Q: Which surface of Endonuclease V from Sauria does this 64-residue minibinder cover?

Target: MARRETEPPEQETLRRWEREQAQLKANVIEEDTEEWQKDSTFAGLERVGGVDLSYVKGNDTVACASLVVLSYPELEVLYEDCQMVTVSAPYLAGYLAFREVPFLVEAAQRLQEREPGLRPQVLLVDGNGVLHHRGFGVACHLGVLTDLPCIGVAKNLLQVDGLAKDEQHKGQIRDLQMGGDVFPLRGTSGRVLGMALRSYNKSTKPIYVSVGHRTCLESAVRLVQSCCRYRIPEPIRQADIRSREYIRTHLSSPLGGTSPGPGRKEEAEPKHYFGPRKTLPSPSVNLGLPPPMESELQEVSTGQRDSPSTPGTQGTS

Starting binder: MSKIKDRDGILIFEGPPFELNGRKLSLRILIIEYPKFIPIFINIYDPARNRVVGSKFLIFLKKE

Predicted complex (target, then binder):
């Protein structure tokens, strides 16, 4: 007979997230829905967004959620929103990003309220889209909840559906000769789940692009490539830099840096003007990204965990 | 709206089927409760493929 302890709080969370994923997955649209996506030069695209959620070192419950909007094709930061958040929901295998996505949705909503004219026309997300154990990664999740075209860009291959970091995969990476070169990531059915992209001439390690929402894969790869000044697309790179700098400066606060109160909220609100964008952090502090991590995470072939190197999610289907 | 799924903060209403361009579709209202917000979608649902083929926010409600 079940007692209260046979239904721990994580079981309730798991049931909700299973139902949430099933409903949201049905909302994923794997086609271009915007006219600018169909244009060979992306005419009409003016704003590209990136998001990040970075944890405080040594504290898995305190993080900075950030959203940046960059001009396109100039890739200059027009808008920045950083907020400290408390992430108290559990990490559950198959649903790793579910605890984080609501905070990114909140950031998108604050942008809509504060600067509706700067709403991004597409989001790039560090993590996977349909290239996922259940076909529903963080980029799908965020795209559906924001109703924006959304593209997943993972730094490492998620080993699902027959994809593996084996000798064939390593050979395909060696065949990437210059920036812009790609190869398809085919699942066991022959379906192309994503594209490995050599995004930067000086890096032999590719990025892995997959559809999140309201885009086809070909448009997504073209857009991601056009956003890469370095290996990592600029919207994602800038979001990460700003999250890390925000944490650094707010942990250095005499008051012990966490999310600020209402008065600080007003002071920290980004402002738009028709010139070079002002930012809170010093650019020289944030110019370098950390070197790419070369650690590989092995997954059991019957899959129970996502790679911890991306905020991708697993779901039921 | 005749069909309701109401569990764990997720509510679905579904209208009668209709035909568009040779496809049998239905209108759905999807309501998902989060701690600080409630997105409400109007979806055009394709039951044969179990996919939404059109979606718009109806209302995005903030909670206090």
């Amino acid at each position: 007979m079940a007692r209260r302890e046979t239904e721990p709080p994580e079981q309730e969370t798991l049931r909700r997230w299973e139902r949430e994923q099933a409903q949201l997955k049905a909302n994923v649209i794997e086609e271009d829905t915007e006219e600018w996506q169909k244009d060979s030069t992306f005419a009409g695209l003016e704003r590209v967004g990136g998001v990040d959620l970075s944890y405080v070192k040594g504290n898995d419950t305190v993080a900075c959620a950030s959203l940046v909007v960059l001009s396109y094709p100039e890739l200059e930061v027009l808008y920045e929103d950083c907020q400290m958040v408390t992430v108290s929901a559990p990490y559950l295998a198959g649903y790793l990003a579910f605890r984080e996505v609501p905070f990114l949705v909140e950031a998108a909503q604050r942008l809509q309220e504060r600067e509706p004219g700067l709403r991004p026309q597409v989001l790039l997300v560090d993590g996977n889209g349909v290239l996922h154990h259940r076909g529903f990664g963080v980029a799908c999740h965020l795209g559906v909840l924001t109703d924006l075209p959304c593209i997943g860009v993972a730094k490492n291959l998620l080993q699902v559906d027959g994809l593996a970091k084996d000798e064939q995969h390593k050979g395909q990476i060696r065949d990437l000769q210059m920036g812009g070169d790609v190869f398809p990531l085919r699942g066991t059915s022959g379906r192309v789940l994503g594209m490995a992209l050599r995004s930067y001439n000086k890096s032999t390690k590719p990025i892995y692009v997959s559809v999140g929402h309201r885009t086809c894969l070909e448009s997504a790869v073209r857009l991601v490539q056009s956003c890469c000044r370095y290996r990592i697309p600029e919207p994602i790179r800038q979001a990460d830099i700003r999250s890390r700098e925000y944490i650094r400066t707010h942990l250095s606060s005499p008051l012990g840096g966490t999310s600020p109160g209402p008065g600080r909220k007003e002071e920290a609100e980004p402002k738009h003007y028709f010139g070079p964008r002002k930012t809170l952090p010093s650019p020289s502090v944030n110019l370098g990204l950390p070197p790419p991590m070369e650690s590989e995470l092995q997954e059991v072939s019957t899959g129970q965990r996502d790679s911890p190197s991306t905020p991708g999610t697993q779901g039921t289907s | 709206m005749s069909k309701i799924k109401d569990r764990d903060g997720i509510l679905i209403f579904e209208g009668p089927p209709f035909e568009l361009n040779g496809r049998k579709l239905s209108l759905r209202i999807l309501i998902i409760e989060y701690p600080k917000f409630i997105p409400i979608f109007i979806n055009i649902y394709d039951p044969a493929r179990n996919r939404v083929v059109g979606s718009k926010f109806l209302i995005f409600l903030k909670k206090e």

A: Its strands and loops lie across a mostly helical surface, made of target residues Arg16 to Asn27, Pro102 to Glu113, and a patch around Leu145. All structures and outcomes here are computed by a model that rates predicted interfaces, and none is measured.

Q: The binder's Ile32 rests against the target's Leu24. What does the mutation I32E do?

A: This variant is far inferior to the start by the score. The model cannot place it reliably, but a carboxylate probably suits neither the nonpolar Leu24 nor the target's nearby Glu20.

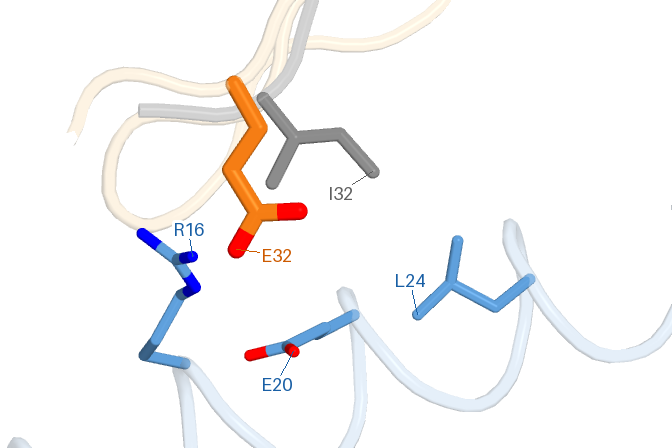
I32E is laid onto the earlier pose, with the old side chain gray, the new one orange, and target Arg16, Glu20 and Leu24 blue. Dashes in these pictures mark polar contacts in a single prediction; the text follows the consensus of the predictions, so the two can differ.

Q: What about I10V? The binder's Ile10 touches target Arg16, Arg19 and Glu20.

A: By the score, it is far inferior. Valine keeps only the Arg16 contact, though binder Ile32 now touches Glu20. The extra carbon of isoleucine seems important for covering this helix.

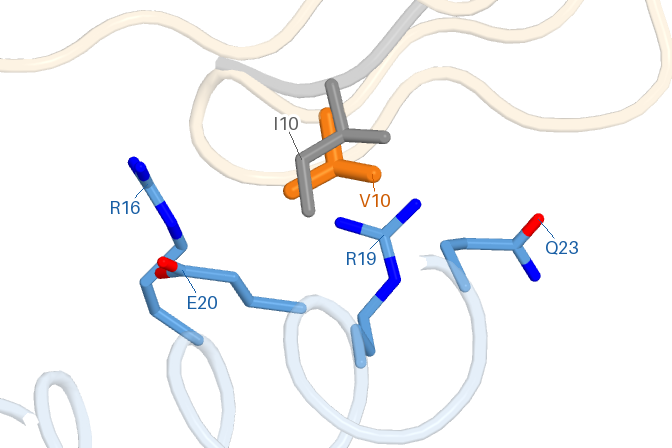
I10V is shown with target Arg16, Arg19, Glu20 and Gln23.

Q: Tyr34, in a binder loop, hydrogen-bonds to target Glu20 and lies against Pro102 and Leu145. How does Y34R fare?

A: It is far inferior by the score, and no dependable pose emerges. Arginine could in principle pair with Glu20, but it likely replaces the ring poorly on that nonpolar patch.

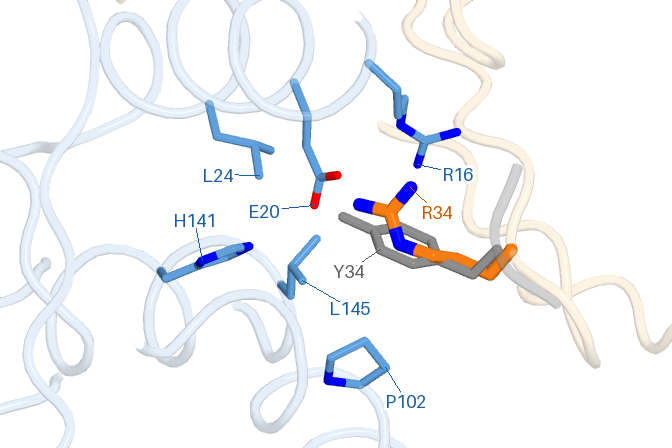
Y34R is overlaid on the earlier pose near target Glu20, Pro102, His141 and Leu145.

Q: And I32F, replacing the binder isoleucine that meets target Leu24?

A: The score rates it far inferior, and its placement is uncertain. Since both glutamate and phenylalanine do badly, the site appears to need the right shape as well as nonpolar character.

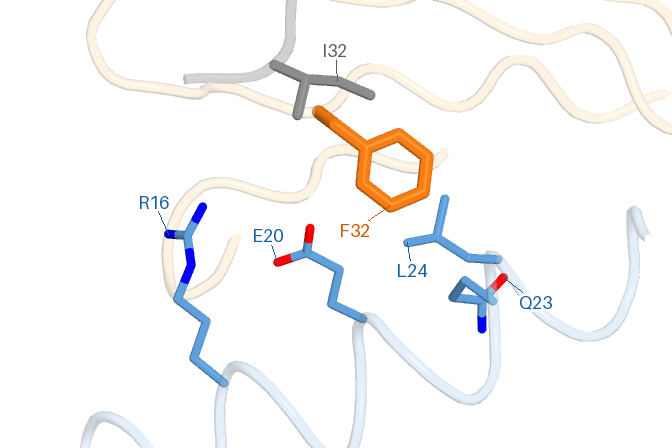
I32F appears beside target Arg16, Glu20, Gln23 and Leu24.

Q: Suppose I10R comes with K62R. Binder Ile10 covers the target helix around Arg19, while Lys62 forms a salt bridge with target Glu113.

A: The pair is far inferior by the score, with no trustworthy complex predicted. Positive charge beside target Arg16 and Arg19 is a plausible cause, but neither mutation is tested alone.

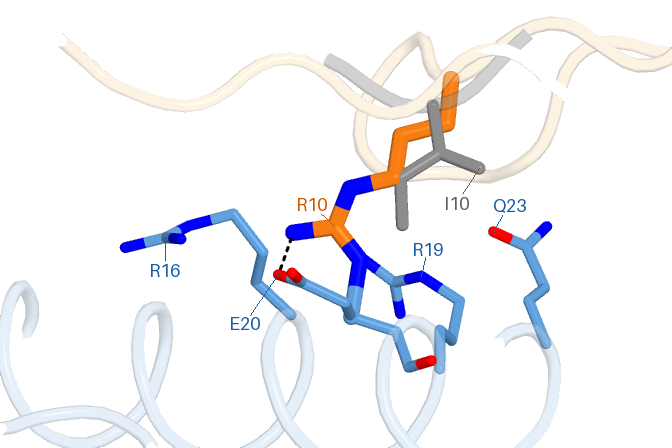
I10R is drawn with target Arg16, Arg19, Glu20 and Gln23.

Q: The binder's Phe37 sits on a strand against target Pro102, Val105 and Glu106. What happens with F37L?

A: This is far inferior to the start by the score. The model finds no convincing pose, so one can only infer that leucine, though nonpolar, lacks the broad face needed here.

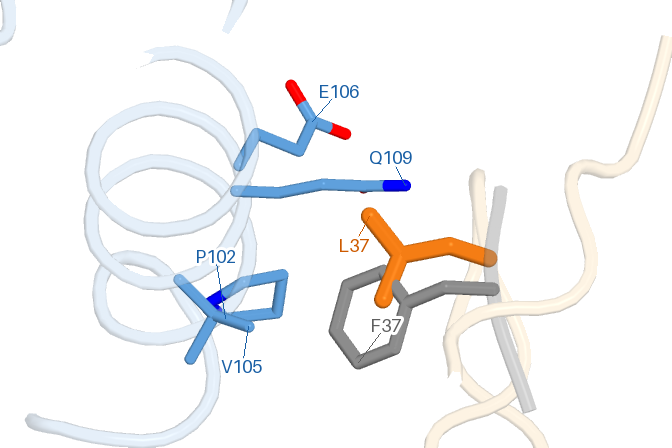
F37L is shown near target Pro102, Val105, Glu106 and Gln109.

Q: How about R7M with G54K? Binder Arg7 lies against the target's like-charged Arg19, and Gly54 has no lasting target contact.

A: This variant is superior by the score and becomes the working design. Met7 still touches Arg19, Lys54 makes no steady contact, and binder Ser55 gains a hydrogen bond to target Asn27. Relief of charge repulsion is a likely reason, although the credit cannot be divided between the mutations.

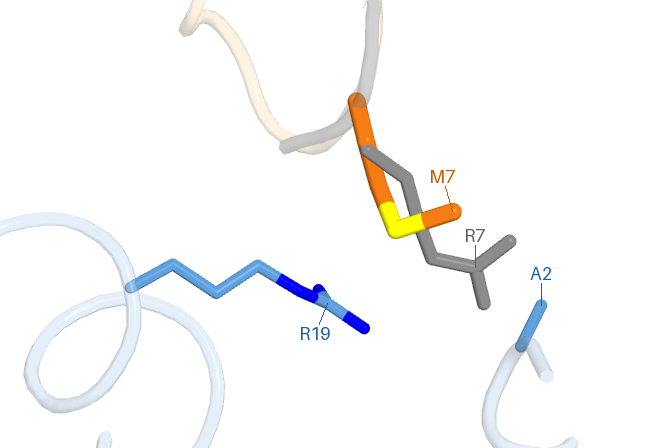
R7M appears with target Ala2 and Arg19.

Q: Binder Phe60 covers target Val105 and Gln109, and Lys62 pairs with target Glu113. What do F60S and K62E do together?

A: By the score they are far inferior to the working design. Ser60 hydrogen-bonds to Gln109 but leaves Val105, and Glu62 faces a like charge. The pose shifts, and binder Val52 loses its backbone hydrogen bond to target Ala26. Lost packing and repulsion may both contribute.

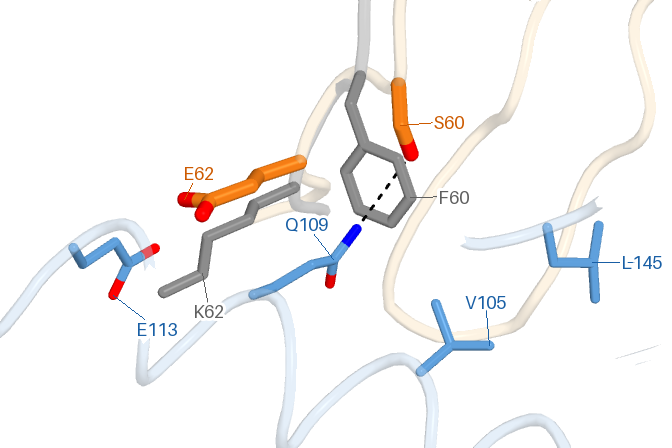
F60S and K62E are drawn with target Val105, Gln109, Glu113 and Leu145.

Q: Lys36, in a binder loop, leans on target Glu106. What comes of K36R?

A: It is superior by the score and is carried forward. Arg36 keeps the contact and adds a salt bridge to Glu106, perhaps because its longer side chain reaches the carboxylate more easily. Other contacts come and go, so the bridge may not explain everything.

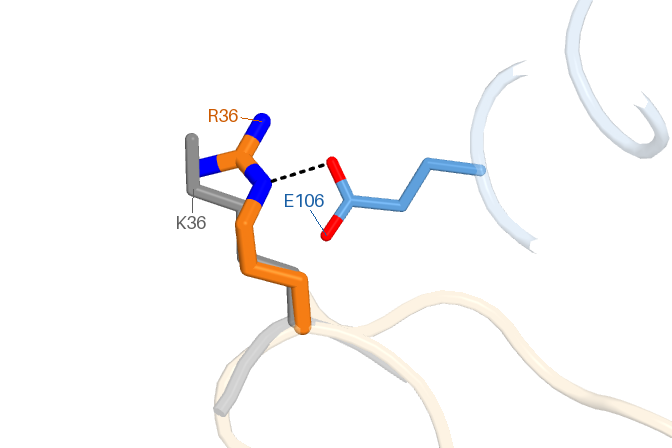
K36R is shown beside target Glu106.

Q: In the working design, Phe57 touches target Leu145 and Asp147. What about F57R?

A: The score rates it superior, so it joins the working design. Arg57 hydrogen-bonds to target Gln109 and the backbone of Leu145, while its own backbone bonds to Asp147, which it still lies against. This edge of the site seems to offer polar partners that a phenyl ring cannot use.

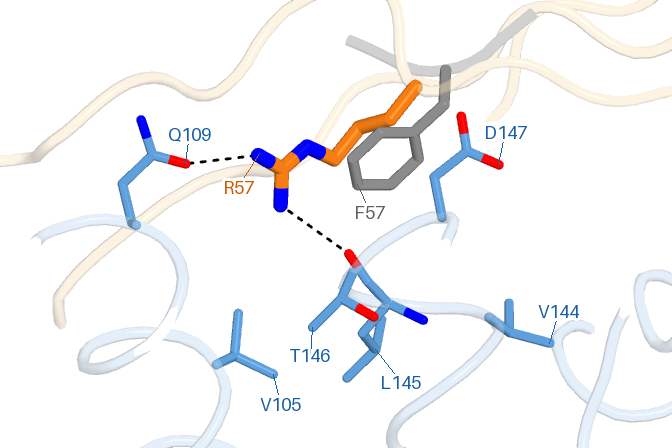
F57R appears among target Gln109, Leu145, Thr146 and Asp147.

Q: And if R57P replaces that arginine, with its bonds to target Gln109, Leu145 and Asp147?

A: The result is inferior by the score. Proline touches Asp147 but makes none of those hydrogen bonds, and it has no backbone NH to donate. Binder Phe60 also loses its packing and Lys62 its salt bridge, and these losses apparently outweigh gains elsewhere.

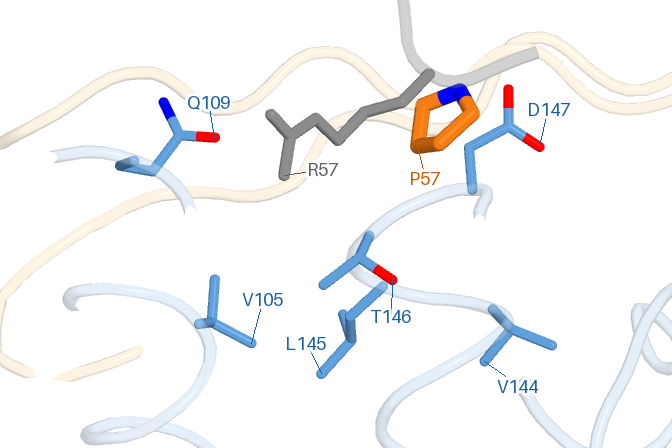
R57P is drawn with target Gln109, Leu145, Thr146 and Asp147.

Q: Binder Val52 nestles against target Ala26 and Asn27, sharing a backbone hydrogen bond with Ala26. How does V52Y compare?

A: It is inferior by the score. Tyrosine touches both residues, but the backbone bond disappears and the binder shifts, costing its Arg57 the bonds to target Gln109 and Asp147. The ring may be too bulky to let the backbones meet.

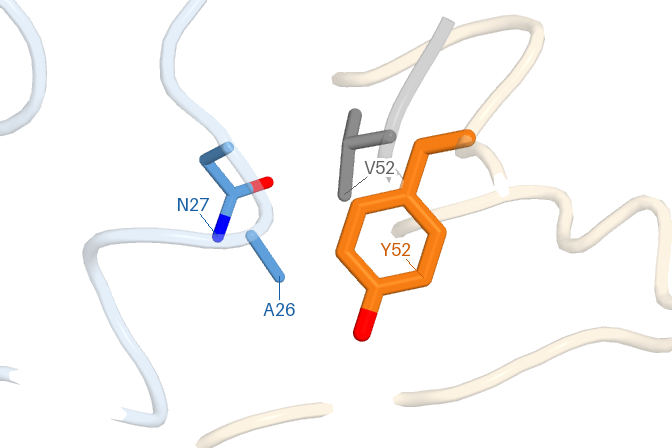
V52Y is shown with target Ala26 and Asn27.

Q: The binder's Asn50 only grazes target Ala26. What does N50I do?

A: By the score it is far inferior, and the model cannot settle on a pose. The contacts do not explain this; an effect on the binder's own fold is one possibility.

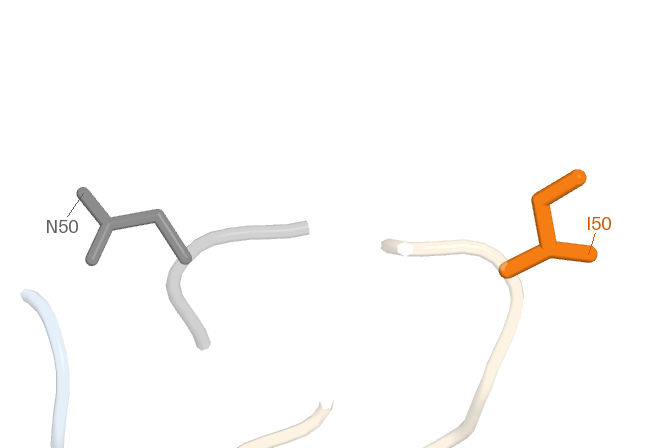
N50I is laid onto the earlier pose, with no target residue close enough to draw.

Q: What about M7L, where the binder's methionine rests on target Arg19?

A: The two are about level by the score, so Met7 stays. Leucine also touches Arg19, although binder Asp8 loses its salt bridge to that residue and its backbone bond to target Arg16. Either uncharged side chain seems acceptable.

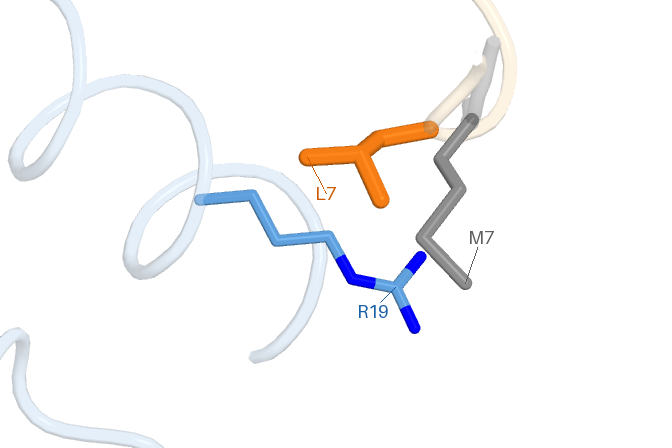
M7L is shown by target Arg19, with the old binder laid onto the new pose.

Q: Binder Arg36 bridges to target Glu106, and Val52 touches target Ala26 and Asn27. How do R36N and V52A fare together?

A: This variant is inferior by the score. Asn36 trades the salt bridge for a hydrogen bond, while Ala52 keeps the backbone bond to Ala26 but packs only against Asn27. The pose shifts, and binder Arg57 loses its bonds to target Gln109 and Asp147. Either mutation, or both, could be responsible.

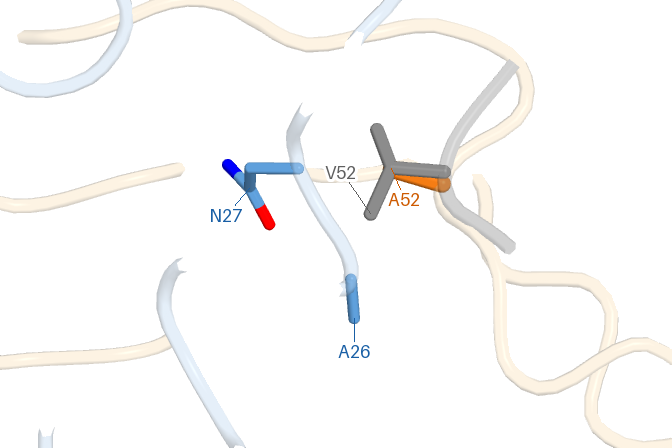
V52A appears beside target Ala26 and Asn27.

Q: Which design is best overall?

A: The working design carrying R7M, G54K, K36R and F57R. It is far superior to the start by the score, and its interface is predicted with confidence.

Final binder: MSKIKDMDGILIFEGPPFELNGRKLSLRILIIEYPRFIPIFINIYDPARNRVVKSKRLIFLKKE

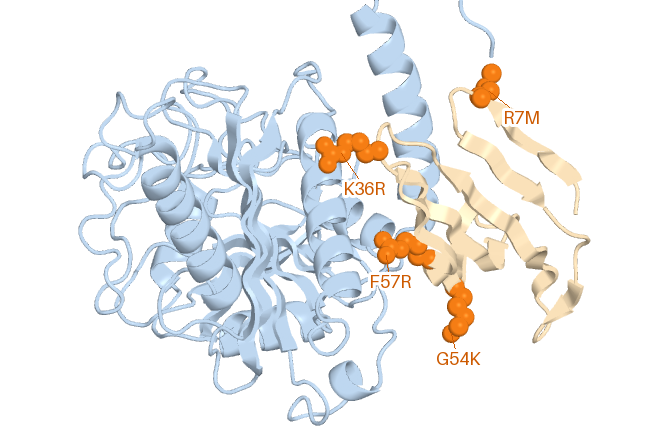
The final complex has the target in pale blue and the binder in pale orange, with side chains that differ from the start as orange spheres.

Q: What does this target want from a binder?

A: The predictions favor a closely fitted nonpolar core: binder Ile10 on the helix around target Arg19, Ile32 on target Leu24, and the rings of Tyr34 and Phe37 around target Pro102. Around that core they favor binder Arg36 opposite target Glu106, and Arg57 reaching target Gln109 and the Leu145 backbone. Binder position 52 does best with valine, its backbone meeting target Ala26, and Asn50 is worth keeping despite its scant contact.

Less firmly, because the evidence comes largely from paired mutations, they favor a binder with methionine or leucine at 7, phenylalanine at 60 and lysine at 62. They argue against shrinking, enlarging or charging the core side chains, against proline at 57 or a bulky ring at 52, and against like charges facing target Arg19 or Glu113.